The target is a Cro/C1-type helix-turn-helix DNA-binding protein from Actinocrispum wychmicini.

Target sequence: MLLLCHAVRMEMRDLQARIAENIKVLLAITGIRTQAALARGLGWEAAKITRLLQGKQEWTLSDIVTVGEAFRLDDPFLLTRPVTEVVGAIAPVATVNRQVTEADTRQ

Starting antibody Fv, with heavy (H:) and light (L:) chains each numbered sequentially: VH: QVQLQQSGGGSVKPGGSLKLSCSASGFTFSIYVISWVRQTPEKRLEWVASMYFEGWLAYPDTVKGRFTISRDTVKNIVYLQMSSLRSEDTAMYYCVRLDINNEYWGQGTTVTVSS VL: DVLLTQTPLSLPVSLGEQASISCRSSQSLLEGDGNSYLEWYLQKPGQSPKLLIYKASNRVSGVPDRFSGSGSGTDFTLKISRVEAEDLGIYYCFQNLHLPYTFGGGTKLEIK

All structures and binding outcomes here come from computation, not measurement.

## Round 1

The H:I31D + H:I100S variant is expected to bind far less tightly than the starting design, our first incumbent. In the incumbent, H:Ile31 of CDR-H1 rests on the target's Ile90, and H:Ile100 of CDR-H3 on Ala28 (target residues carry no prefix). Both substitutions put a small polar group against a nonpolar helical residue, a plausible cost, although the variant has no reliable pose to inspect.

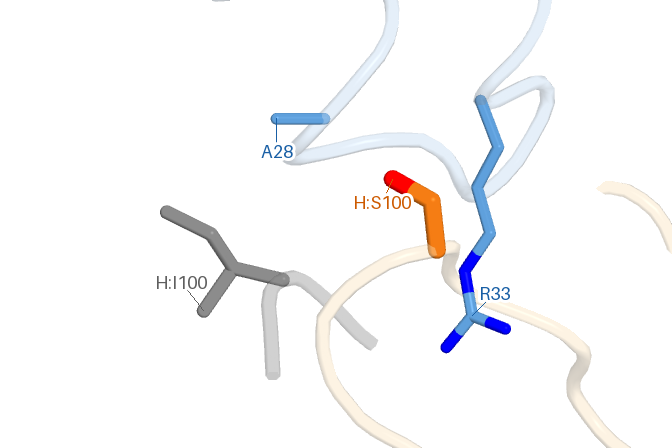
H:I100S near Ala28 and Arg33, overlaid on the earlier pose, with the old side chain gray, the new one orange and the target blue. Dashes in these pictures mark polar contacts in a single prediction; the text follows the consensus of the predictions, so the two can differ.

## Round 2

For H:F53V + L:Y37S, the predicted strength of binding shrinks sharply. H:Phe53 in CDR-H2 covers Ile32 and Ala70, while L:Tyr37 in CDR-L1 lies against Thr34 and hydrogen-bonds to the Arg33 backbone. Serine is probably too short to make that bond, but with no trustworthy pose we cannot apportion the loss.

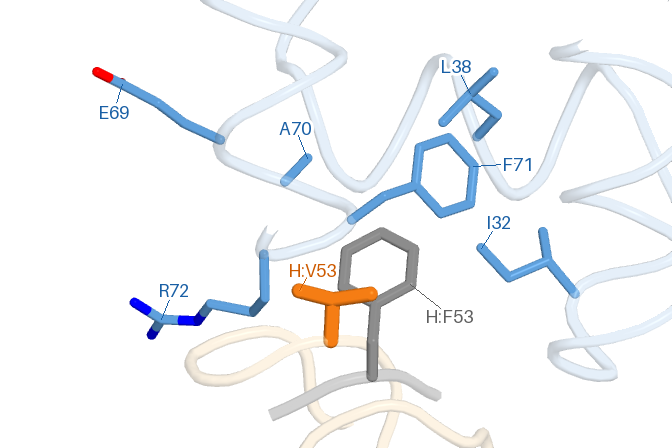
H:F53V with the target's Ile32, Ala70, Phe71 and Arg72.

## Round 3

H:D99E + L:N96D, in CDR-H3 and CDR-L3, is predicted to favor binding. Both original residues only graze the target. Now H:Glu99 makes a backbone hydrogen bond with Arg33, and L:Asp96 forms a salt bridge to the same arginine, which already pairs with L:Glu39. H:Glu103 adds another bridge, and H:Trp56 picks up Ala37. Surrounding the positive guanidinium with carboxylates likely explains the gain, and this variant becomes the incumbent.

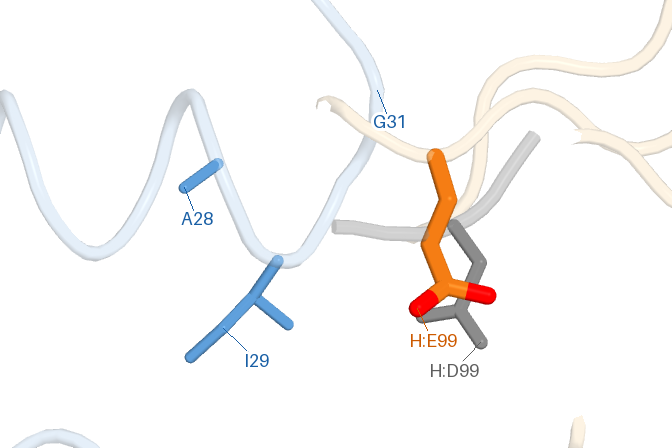
H:D99E beside Ala28, Ile29 and Gly31 of the target.

## Round 4

After H:E99W + H:I100L + L:D96Y, the binder is predicted to bind more loosely. The pose moves, with H:Trp99 and H:Leu100 settling against Ile29; the leucine also reaches Val100 and makes a main-chain hydrogen bond with Ala28. However, the bond from H:Glu99 is gone, L:Tyr96 touches Arg33 and Thr34 without a salt bridge, and H:Glu103 no longer packs against Arg33. The added nonpolar contact apparently does not repay the polar losses.

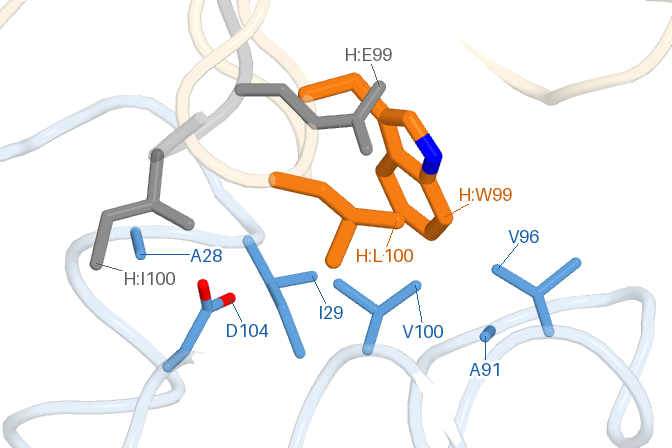
H:I100L and H:E99W near Ala28, Ile29 and Val100, with the old binder placed on the new pose.

## Round 5

Predicted affinity after H:W56L + L:D33T + L:L97M is greatly reduced. In the incumbent, H:Trp56 of CDR-H2 spreads over Ala37, Arg40 and Gly41, L:Leu97 meets Thr34 and Arg40, and L:Asp33 just brushes Gln35. Small helical residues leave a flat surface that suits a broad ring, so I suspect the loss of tryptophan, though the variant yields no dependable complex to confirm it.

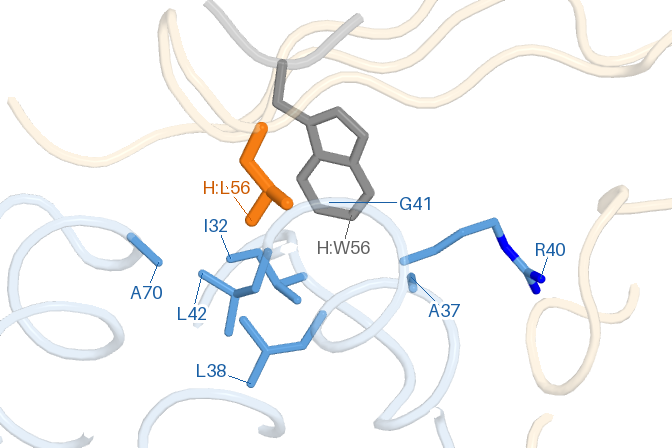
H:W56L with the target's Ala37, Arg40, Gly41 and Leu42.

## Round 6

The H:I31Q + L:E31S variant is expected to bind much less tightly than the incumbent. Again a polar residue replaces the isoleucine facing Ile90. L:Glu31, meanwhile, hydrogen-bonds to the backbone of Gln35 and Ala36 at the start of a helix, where free amide groups welcome a carboxylate. Serine lacks that charge and reach. Either change could account for the failure to find a convincing pose.

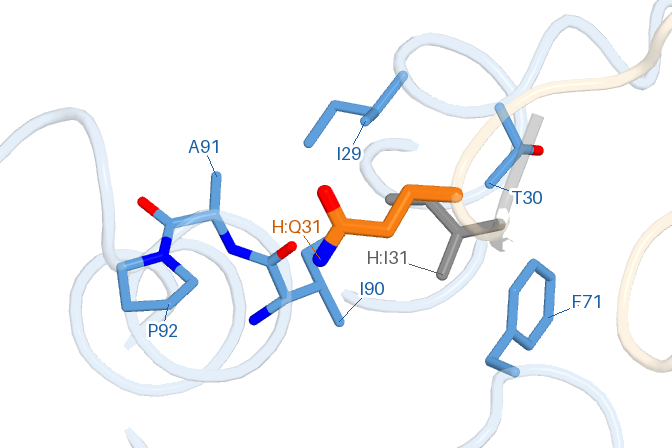
H:I31Q near Ile90, Ala91 and Pro92, superposed on the earlier pose.

## Round 7

For H:Y32S + H:Y52F, the computed strength of binding falls. H:Tyr32 lies across Ile29 and Thr30, whereas serine scarcely reaches Thr30. H:Phe52 lacks only a hydroxyl, yet the contact with Ala37 fades to a graze. Both sites lose packing, which probably explains the drop.

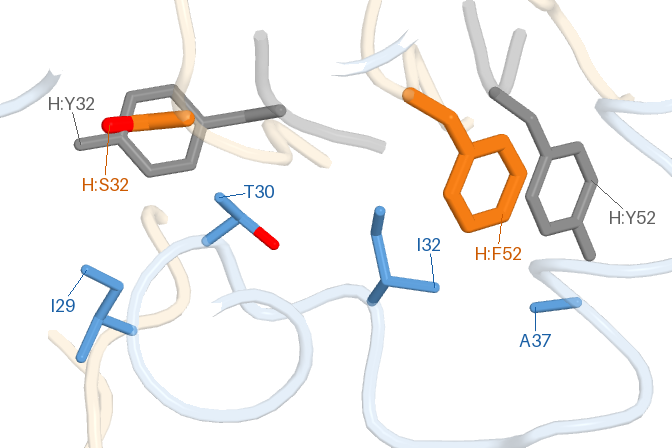
H:Y32S and H:Y52F with the target's Ile29, Thr30, Ile32 and Ala37.

## Round 8

H:I100W + L:E31D favors binding in the model. The pose adjusts, and H:Trp100 covers Ile29 as well as Ala28, adding a main-chain hydrogen bond to the latter. H:Tyr52 gains contact with Ile32. L:Asp31, though shorter than glutamate, keeps the packing and the bonds to the Gln35 and Ala36 backbone. The new contacts point toward the tryptophan, but its effect is not isolated. Both substitutions pass into the incumbent.

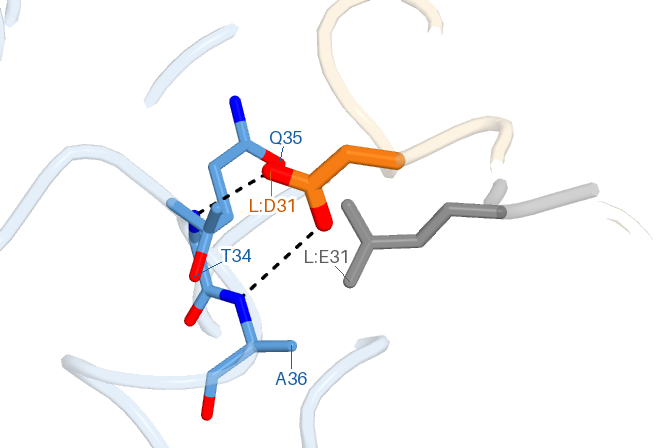
L:E31D beside Thr34, Gln35 and Ala36 of the target.

## Round 9

After H:I31Y + H:E54P, the binder is expected to hold the target more loosely. H:Ile31 touches both Ile90 and Ala91, but in the altered pose tyrosine retains only Ile90. H:Glu54 in CDR-H2 lies against Arg72, which proline hardly reaches. With these neighbors, the pair seems to give up contact without replacing it.

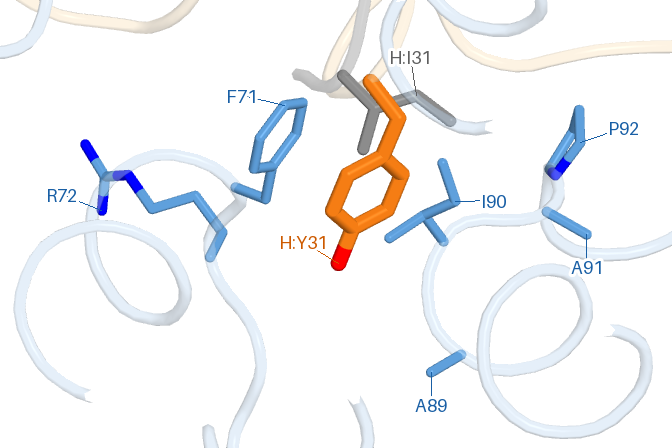
H:I31Y with the target's Arg72, Ile90, Ala91 and Pro92.

## Round 10

Predicted affinity after H:I31Y + H:F53P + H:E54P is improved. H:Phe53 had been resting on Thr30, Ala70 and Phe71; as the pose shifts, H:Pro53 meets Ile32 and Arg72 instead, and H:Pro54 takes over Ala70. H:Tyr31 now lies against Arg72 as well as Ile90, and H:Ser30 gains a hydrogen bond to that arginine.

Only H:F53P separates this variant from the previous one, so it makes the difference in this background. Perhaps two adjacent prolines stiffen CDR-H2 into a compact shape that lets CDR-H1 close on Arg72. All three substitutions are carried forward.

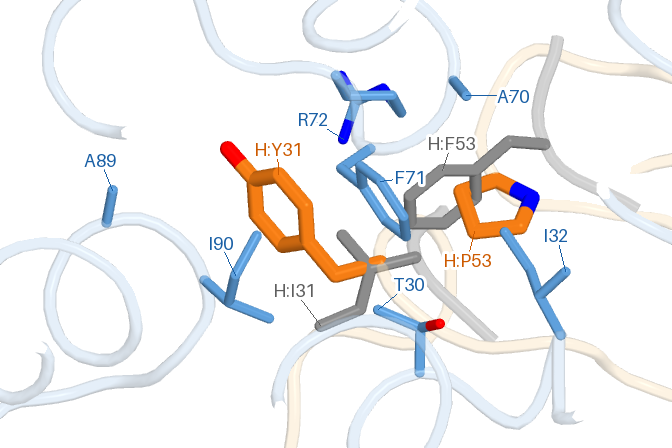
H:F53P and H:I31Y among the target's Ile32, Ala70, Arg72 and Ile90.

## Round 11

The H:E103D + L:G32E + L:D33L variant is predicted to bind far more weakly than the incumbent. By now H:Glu103 has no stable target contact, L:Gly32 only skims Gln35, Thr50 and Gln54, and L:Asp33 leans on Gln35. Such light contacts do not explain the loss of a credible pose. CDR-L1 may need glycine's backbone freedom, or a polar neighbor for Gln35.

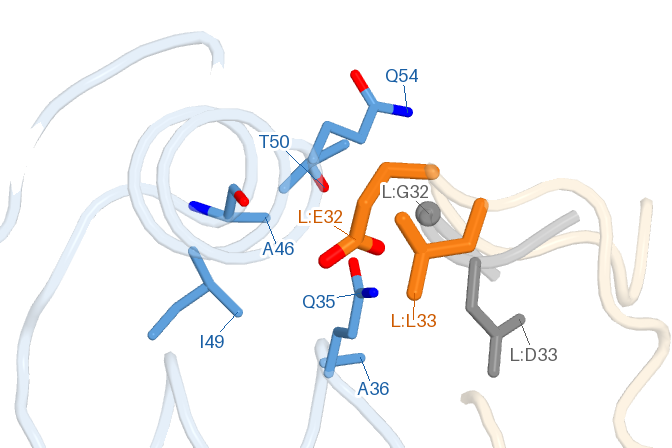
L:D33L and L:G32E near Gln35, Thr50 and Gln54, overlaid on the earlier pose.

## Round 12

For H:W56S + H:W100Y, the modelled strength of binding drops steeply, and no reliable pose emerges. H:Trp56 now covers Gly41, Leu42 and Ala70, a patch serine cannot span. H:Trp100 bonds to Ala28 through its main chain, which tyrosine could in principle preserve. Together with round 5, this casts suspicion on the loss of H:Trp56.

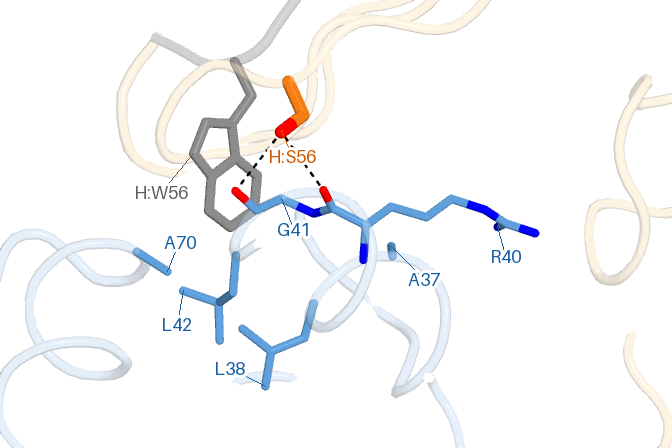
H:W56S with the target's Gly41, Leu42 and Ala70.

## Round 13

H:Y31Q + H:P53Y is predicted to disfavor binding strongly. H:Gln31 abandons Arg72 and Ile90 for Pro92. H:Tyr53 trades Ile32 and Arg72 for Thr30 and Phe71, hydrogen-bonding to the latter's backbone. In the displaced pose H:Trp56 gains Leu38, but H:Ser30 loses its bond to Arg72 and H:Tyr32 leaves Ile29 and Thr30. The arrangement from round 10 appears to come apart.

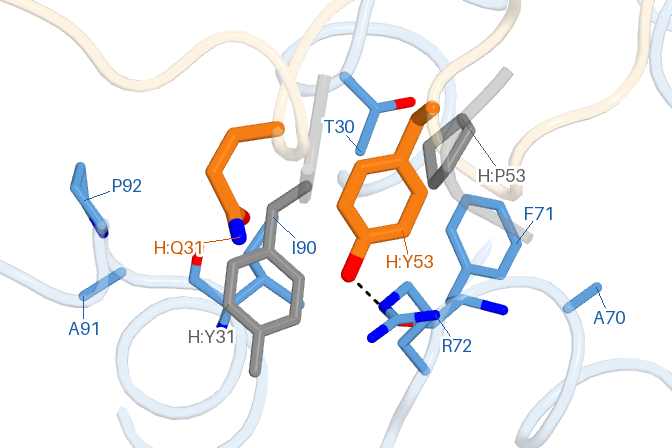
H:P53Y and H:Y31Q near the target's Thr30, Phe71, Arg72, Ile90 and Pro92.

## Round 14

After H:Y32S + H:V33I + H:L98Y, the binder is predicted to bind much more loosely. Serine again forfeits Ile29 and Thr30. H:Val33 had a main-chain hydrogen bond to Thr30 and sat against Gly31 and Ile32; isoleucine keeps only Gly31. H:Tyr98 hydrogen-bonds to Arg33, where leucine simply packed, and H:Phe29 finds Ile90 through Pro92. But the pose shifts, breaking the L:Tyr37 bond to Arg33, the L:Asp31 contact with Thr34 and that of H:Pro53 with Arg72. Extra bulk beside this target loop may pry the interface open.

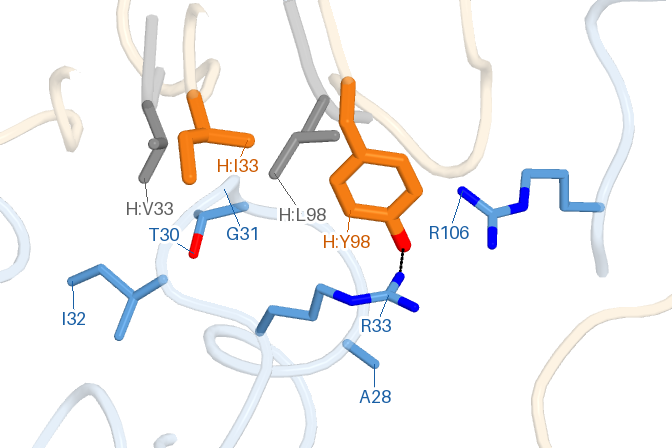
H:L98Y and H:V33I with the target's Thr30, Gly31, Ile32 and Arg33.

## Round 15

Computed affinity after H:G26I + H:N101D + L:D96L is reduced. Neither heavy-chain position had a steady contact; H:Ile26 now grazes Ala94, and H:Asp101 forms a salt bridge with Arg98. L:Leu96 still touches Arg33 but cannot pair with its charge. As in round 4, that bridge seems worth more than the contacts gained elsewhere.

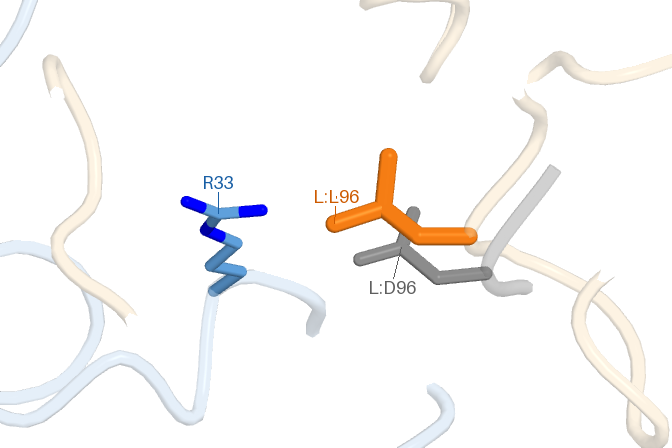
L:D96L beside the target's Arg33.

## Round 16

The L:Y37K + L:Y101S variant is expected to bind far less tightly than the incumbent. L:Tyr37 lies along Arg33 and Thr34 and bonds to the Arg33 backbone, while L:Tyr101 in CDR-L3 hydrogen-bonds to Arg40. Lysine would bring a positive charge next to Arg33, and serine probably falls short of Arg40. The variant has no convincing pose, so both explanations remain inferences.

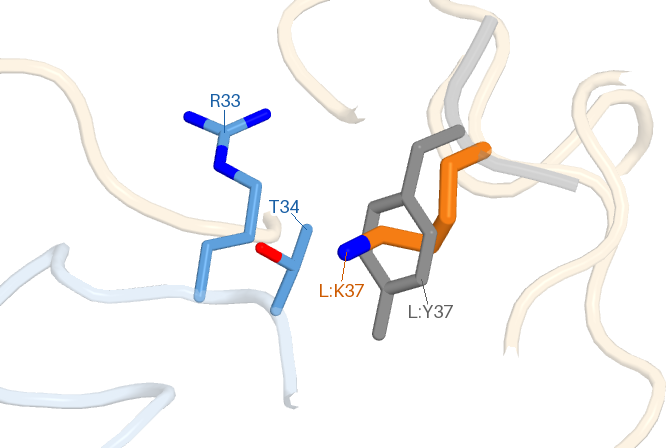
L:Y37K near Arg33 and Thr34, superposed on the earlier pose.

## What the target wants

The best design is the incumbent from round 10, carrying H:I31Y + H:F53P + H:E54P + H:D99E + H:I100W + L:E31D + L:N96D. Its interface is modelled with confidence, and it is predicted to bind far better than the starting Fv.

Final sequences: VH: QVQLQQSGGGSVKPGGSLKLSCSASGFTFSYYVISWVRQTPEKRLEWVASMYPPGWLAYPDTVKGRFTISRDTVKNIVYLQMSSLRSEDTAMYYCVRLEWNNEYWGQGTTVTVSS VL: DVLLTQTPLSLPVSLGEQASISCRSSQSLLDGDGNSYLEWYLQKPGQSPKLLIYKASNRVSGVPDRFSGSGSGTDFTLKISRVEAEDLGIYYCFQDLHLPYTFGGGTKLEIK

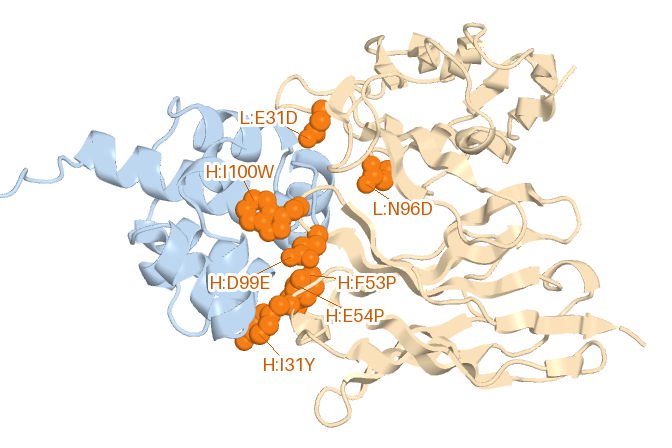
The final complex, with the target pale blue, the binder pale orange and the side chains that differ from the start as orange spheres.

The predictions favor a close fit around the target's Gly31 to Thr34 loop. Arg33 is best met by carboxylates at L:39 and L:96, with leucine at H:98 and the tyrosine at L:37 holding its backbone. Valine at H:33 fits against Gly31 and Ile32. An acidic side chain at L:31 suits the helix beginning at Gln35, while L:Leu97, L:Leu99 and L:Tyr101 hold Arg40.

On the heavy chain, the models prefer broad rings: tryptophan at H:56 over Gly41, Leu42 and Ala70, tyrosine at H:32 over Ile29 and Thr30, tyrosine at H:52 against Ile32, and tryptophan at H:100 beside Ala28. Around Arg72 and Ile90, they favor H:Tyr31, H:Pro53 and H:Pro54 as a set, supported by H:Ser30, although framework H:Arg71 still puts a like charge near Arg72.

The predictions argue against shrinking the aromatic side chains at H:32, H:56 and L:37, placing aspartate or glutamine opposite Ile90, crowding the central loop, or trading away acidic partners of Arg33 for nonpolar bulk. Since the substitutions were all made in combination, these preferences are firmer for groups of residues than for any single position.